# Side-chain replacements in a minibinder against GlcG

The target was the bacterial protein GlcG.

Target sequence: MATKPILTLEDAKRVAAAADTEAQANAWKVVIAVVDDGGHLLYLQRSHDTQFGSVETAIAKAHAAVAFQRPTKASEDAVLSGRLIHLALPGVIPAEGGVPLMRDGLIVGGLGISGVRSFQDGQIAQAGANAL

Starting binder: DEEEREEDEEIARNFERIIRILLNQFVINRDWLRRSPPSSPEDKREVREEIRRWARLLRIIIRLYREFMRELAEDDDDDDEDEDEELRDRQ

All structures were predicted, and every binding outcome was inferred from them without measurement.

## Helix 1 and the target's loops

The first variant combined N to H at position 14 with E to L at position 74. Binder N14, in helix 1, had grazed target P90, while E74, in helix 2, had no stable contact. With both replacements, predicted affinity rose, and this became the working design. H14 hydrogen-bonded to the target backbone at L87, L89 and G91 and packed against L89, P90 and G91. L74 made no stable contact, so the histidine was the likelier contributor, although it was not tested alone.

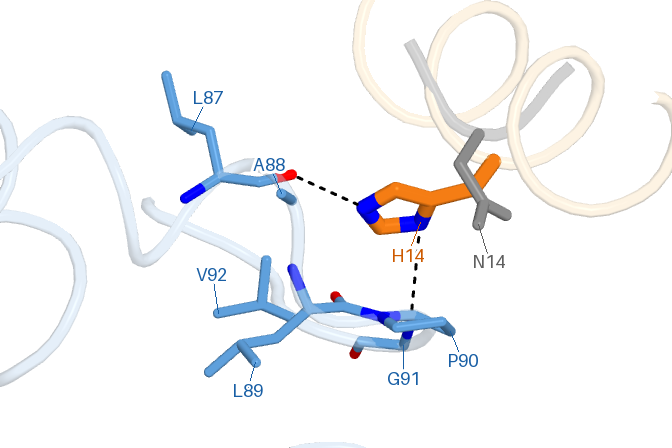
N to H at position 14 beside target L87 to V92, with the old side chain gray, the new one orange and target residues blue. Only one of the repeated predictions is pictured each time, with dashes for its possible hydrogen bonds; a bond that most other predictions lack is treated as absent in the text.

D to N at position 31 removed a helix 1 charge that had no persistent target partner. The replacement lowered predicted affinity. N31 also lacked a partner, and small shifts elsewhere offered no clear explanation.

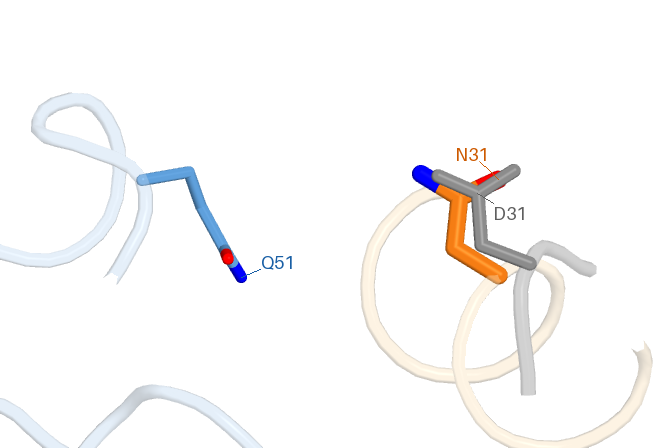
D to N at position 31, with target Q51.

Q to E at position 25 altered a residue that hydrogen-bonded to the backbone of target V116 and packed against S118. The variant was likely a looser binder than the working design. E25 formed a salt bridge with target K61 and a hydrogen bond with S114, but lost the V116 bond and approached the like-charged D121. Unlike an amide, a carboxylate cannot donate a hydrogen bond, which may have mattered here.

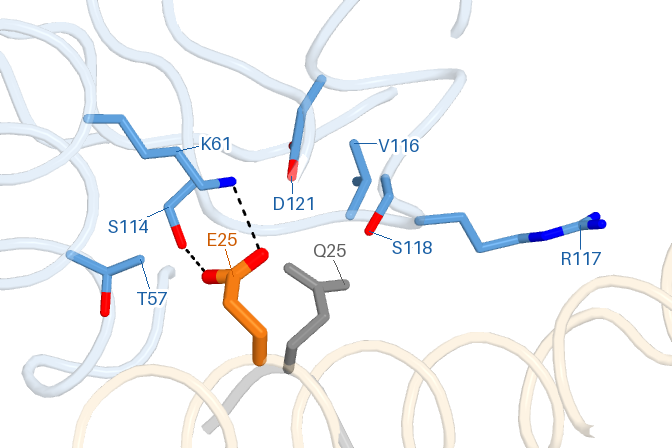
Q to E at position 25, with target K61, S114, V116 and D121.

## Contacts around target L80, L87 and R117

N to W at position 29 was paired with I to M at position 61. Binder N29 had brushed target R117, and I61, in helix 2, had rested on target L87. When both were introduced, modelled binding weakened. W29 packed against R117 and M61 still met L87, while binder W54 lost contact with target E76. These changes did not single out a cause.

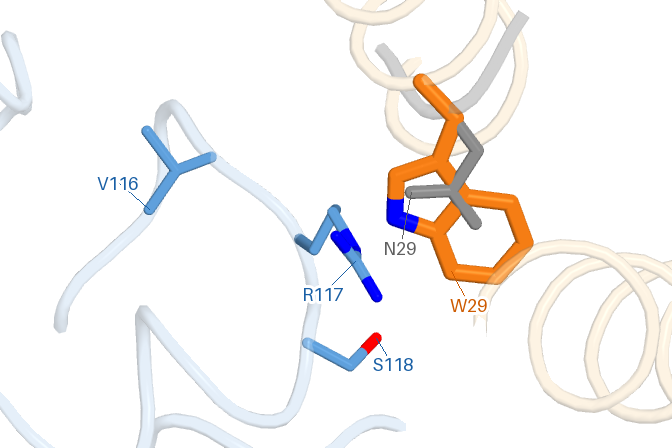
N to W at position 29, with target V116, R117 and S118.

The next variant carried R to K at position 56 and L to I at position 57. Binder R56 had hydrogen-bonded to the backbone of target L80, and L57 had packed against target V79 and L80. Predicted association was disfavored relative to the working design. The new residues preserved these contacts. Isoleucine suits helices less well than leucine, a possible but unisolated cost.

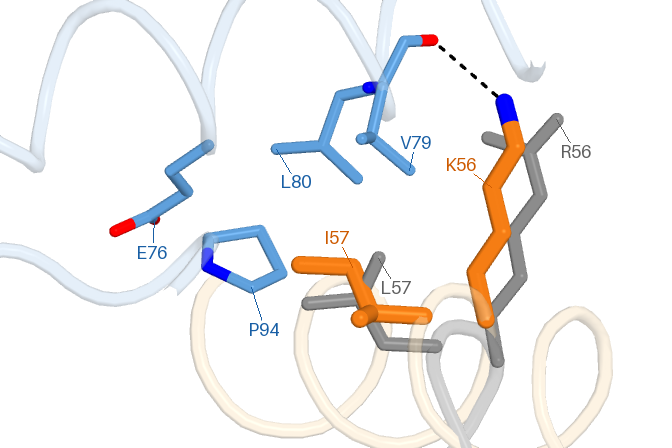
R to K at position 56 and L to I at position 57, with target V79 and L80.

R to K at position 20 and E to L at position 50 changed two binder residues that formed salt bridges, with target E56 and R117 respectively. According to the model, the pair greatly diminished binding. K20 kept its bridge, whereas L50 could only pack against R117. The lost charge pairing was the more plausible cause.

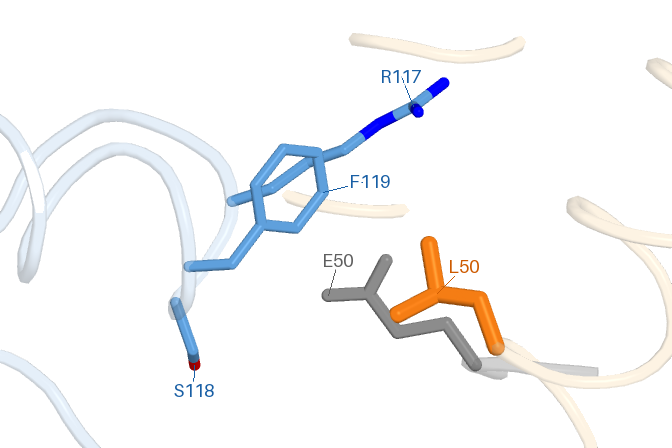
E to L at position 50, with target R117, S118 and F119.

## The middle of helix 1 and the target's L87 patch

I to F at position 18 accompanied N to R at position 24. Binder I18 had lightly touched target L87, V92 and P94, while N24 had hydrogen-bonded to target Q51 and T57 and packed against G53. With these replacements, predicted affinity fell sharply. The model could not place the binder reliably, so new contacts could not be assigned. Either larger side chain might have crowded the interface.

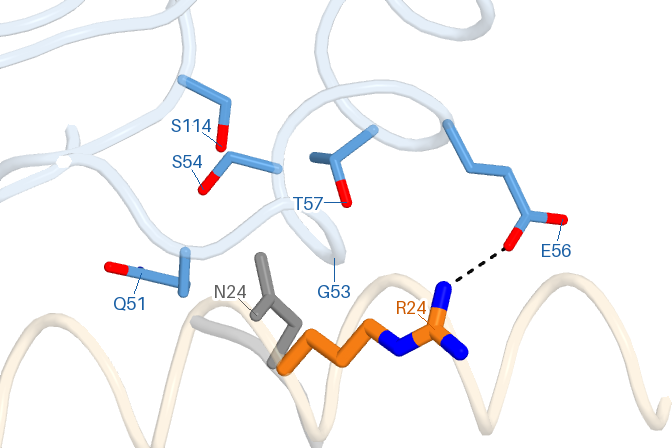
N to R at position 24, with target Q51, G53 and T57.

I to H at position 18 was then combined with I to V at position 28, where the isoleucine had lain against target G115 and V116. This pair lowered computed affinity substantially. H18 hydrogen-bonded to the target backbone at G91 and V92, and V28 kept the old contacts while adding target Q51. A polar ring in largely nonpolar surroundings, or the smaller valine, may have cost more than those contacts returned.

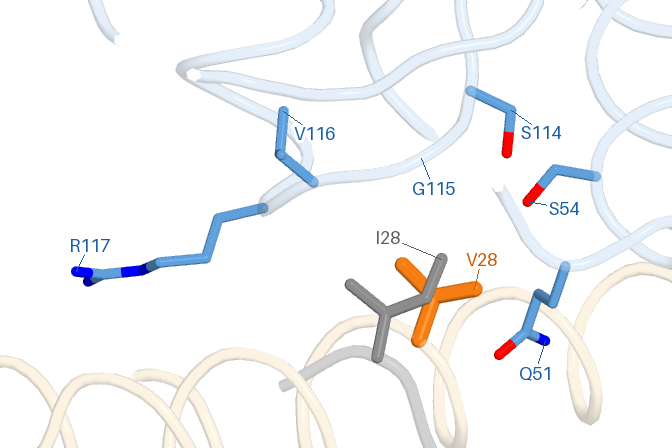
I to V at position 28, with target Q51, G115 and V116.

V to Q at position 27 came with L to M at position 64. Binder V27 had skimmed target Q51, and L64, in helix 2, had packed against target L87. The variant was likely a tighter binder and became the working design. Both new residues had the same partners as before, but binder H14 and F15 now packed against target A88, and I18 against I93. The helices may have settled more closely, although neither replacement could be credited alone.

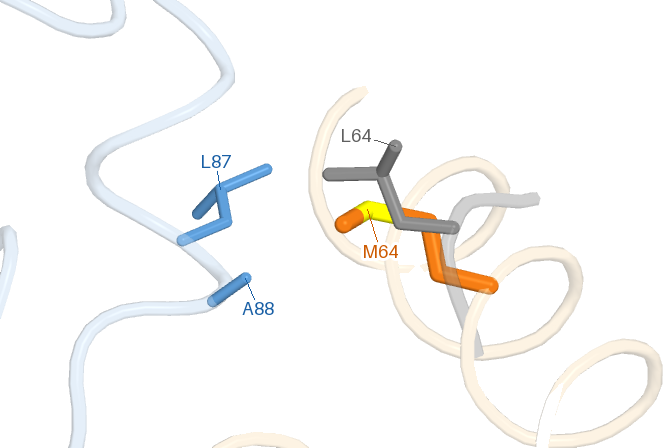
L to M at position 64, with target L87 and A88.

R to K at position 17 was joined by I to R at position 21. Binder R17 had only grazed target E56 and A60, whereas I21 had packed against target T57 and I93. Once both were introduced, predicted binding weakened markedly. K17 had no stable contact. R21 bonded to the target backbone at G91 and V92, while binder H14 lost its bonds to L89 and G91. The long, charged arginine may have intruded on the histidine's site.

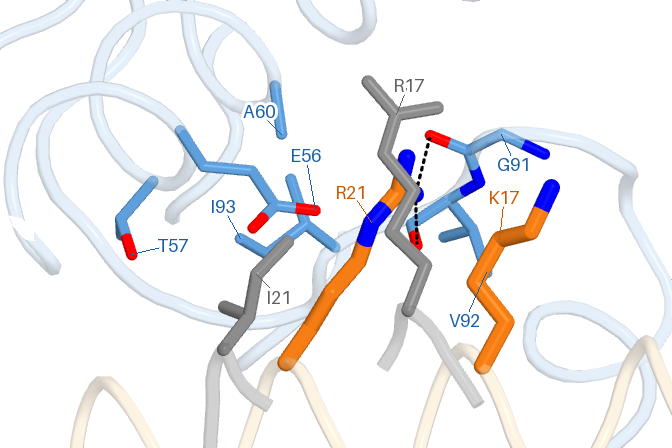
I to R at position 21 and R to K at position 17, with target E56, G91, V92 and I93.

## Charged and polar positions on both helices

R to K at position 20 and Q to E at position 25 were tried together, at the residues that bonded to target E56 and the V116 backbone. Modelled association was less favorable than for the working design. K20 hardly reached E56, and E25 again exchanged the V116 bond for a place near target K61 and D121. The result was consistent with the earlier effect of E25 alone.

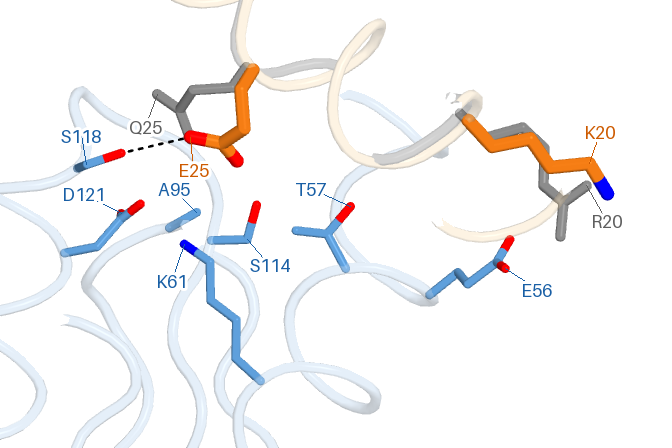
Q to E at position 25 and R to K at position 20, with target E56, K61 and D121.

E to R at position 46 reversed the charge of a helix 2 residue in marginal contact with target R117. The model indicated greatly diminished binding. R46 found no stable partner, and binder packing against target A88 and I93 was lost. Even at the periphery, the glutamate may have supplied an attraction to R117 that arginine turned into repulsion.

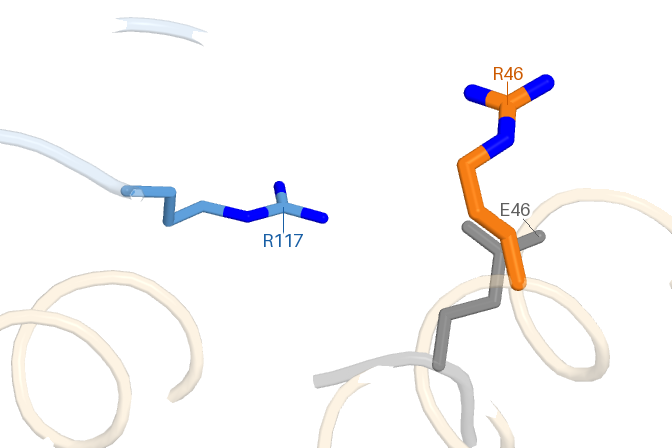
E to R at position 46, with target R117.

M to Q at position 64 put an amide where methionine had packed against target L87. With this replacement, expected affinity fell. Q64 touched both target L84 and L87, but these leucine side chains offered no hydrogen-bond partners to compensate for the water it displaced, which probably explained the loss.

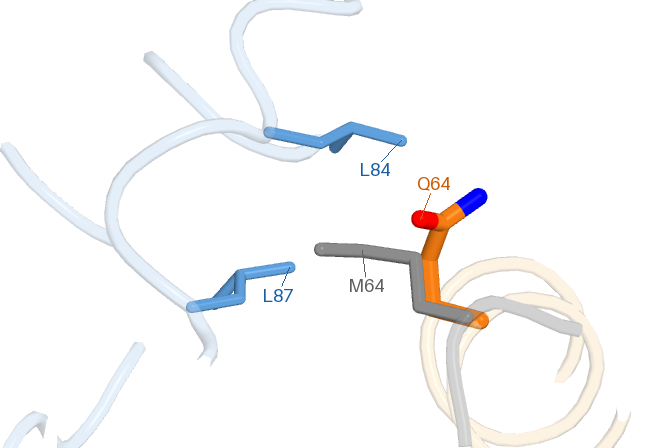
M to Q at position 64, with target L84 and L87 and the old binder laid onto the new pose.

R to E at position 17 reversed the charge of the residue that brushed target E56 and A60. It lowered predicted affinity sharply. E17 made no lasting contact, and binder I18 lost its packing against target I93. Repulsion from E56 was a likely reason.

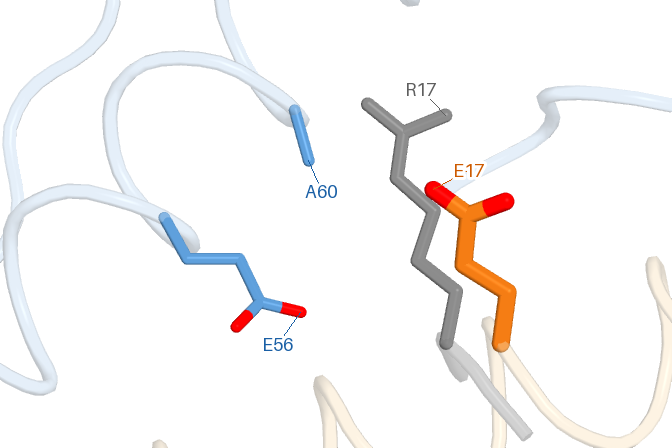
R to E at position 17, with target E56 and A60.

## Helix 1 from position 14 to position 25

H to W at position 14 was combined with Q to D at position 25. The old residues had bonded to the target backbone, H14 at L87, L89 and G91, and Q25 at V116. The variant was likely a far looser binder. W14 merely packed against target P90 and G91, while D25 paired with target K61 and bonded to S114, close to D121. Both positions lost their backbone bonds, so either could have been responsible.

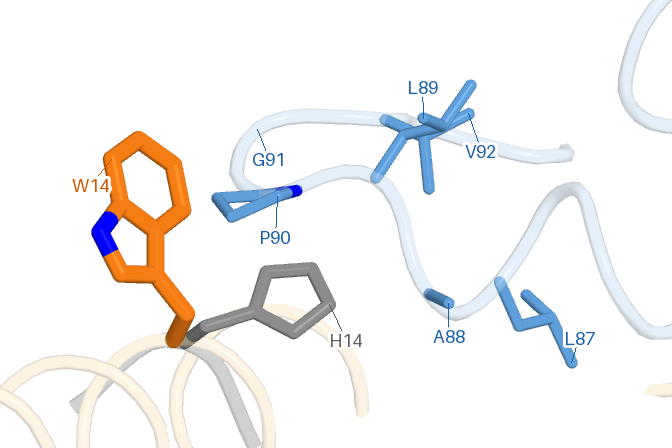
H to W at position 14, with target L87 to V92.

Q to S at position 25 shortened the side chain that reached target V116, without adding charge. When it was introduced, computed binding weakened greatly. S25 made no stable contact. Glutamate, aspartate and serine had all lost the V116 bond, suggesting that the position needed both glutamine's reach and its hydrogen-bond donor.

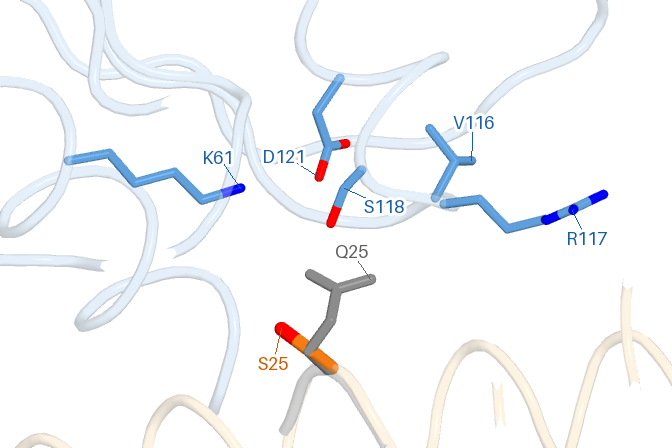
Q to S at position 25, with target K61, V116 and D121.

R to K at position 20 was next made alone, at the salt bridge to target E56. Predicted association was on par with the working design, which was retained. K20 only grazed E56, so a close bridge appeared dispensable, at least with the positive charge kept. This pointed to L50 and E25 as the costly members of the earlier pairs containing K20.

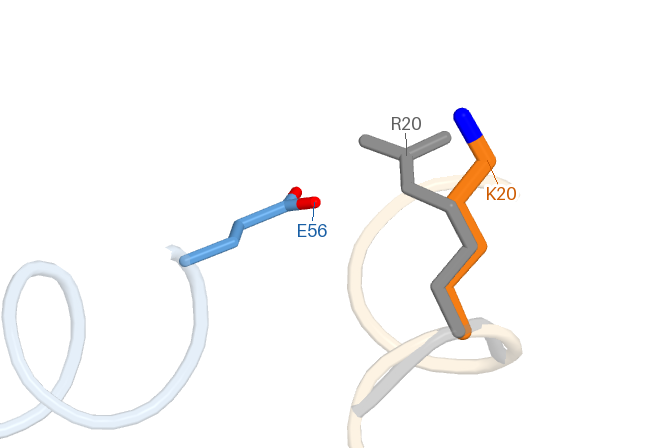
R to K at position 20, with target E56.

R to L at position 17 put a nonpolar side chain at the glancing contact with target E56 and A60. According to the model, it enhanced binding, and it was carried forward. L17 and binder R20 both packed against E56, while binder Q27 gained a hydrogen bond to target Q51 and W32 met target W28. Leucine probably covered the nonpolar stem of E56 better than arginine, without the repulsion expected from glutamate.

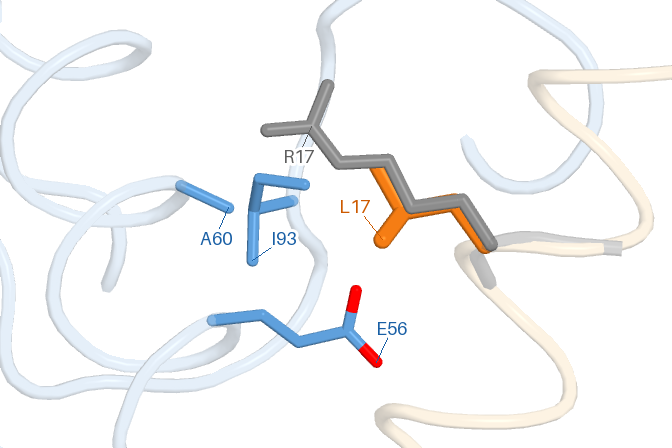
R to L at position 17, with target E56, A60 and I93.

## What the predictions favored at the GlcG surface

The best design carried H14, L17, Q27, M64 and L74. It had a confidently modelled interface and was predicted to bind far better than the starting binder.

Final binder: DEEEREEDEEIARHFELIIRILLNQFQINRDWLRRSPPSSPEDKREVREEIRRWARLLRIIIRMYREFMRELALDDDDDDEDEDEELRDRQ

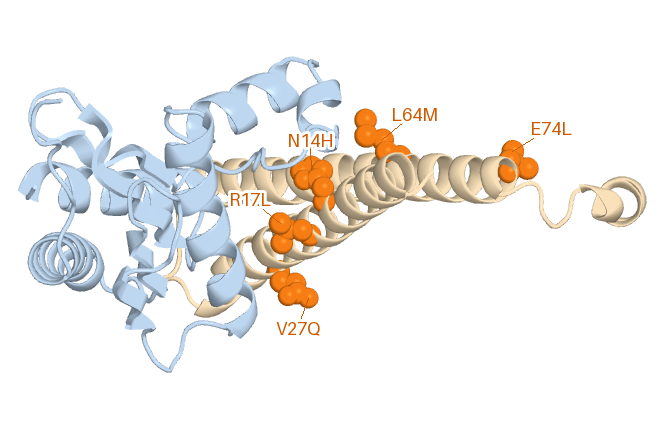
The final complex, with the target pale blue, the binder pale orange and side chains that differ from the start as orange spheres.

The predictions favored binder side chains that hydrogen-bonded to the target's loop backbones: histidine at position 14 for L87, L89 and G91, and glutamine at position 25 for V116. They favored nonpolar residues at position 17 against target E56 and position 64 against L84 and L87, and acidic residues at positions 46 and 50 near target R117. Position 20 accepted arginine or lysine.

The remaining interface rested on less direct evidence. Binder I18 and I21 covered target I93, N24 bonded to Q51 and S54, and I28 and W32 packed around V116. On helix 2, W54 met target A95 and S118, while L57, I60 and I61 covered the patch formed by V79, L84 and L87.

The predictions argued against acidic or short residues at position 25, glutamate at 17, arginine at 46 and glutamine at 64. Paired replacements also suggested avoiding extra bulk or polarity at positions 18 and 21 and a large residue at 24. New salt bridges or hydrogen bonds did not reliably improve predicted binding, particularly when they came at the expense of existing backbone bonds.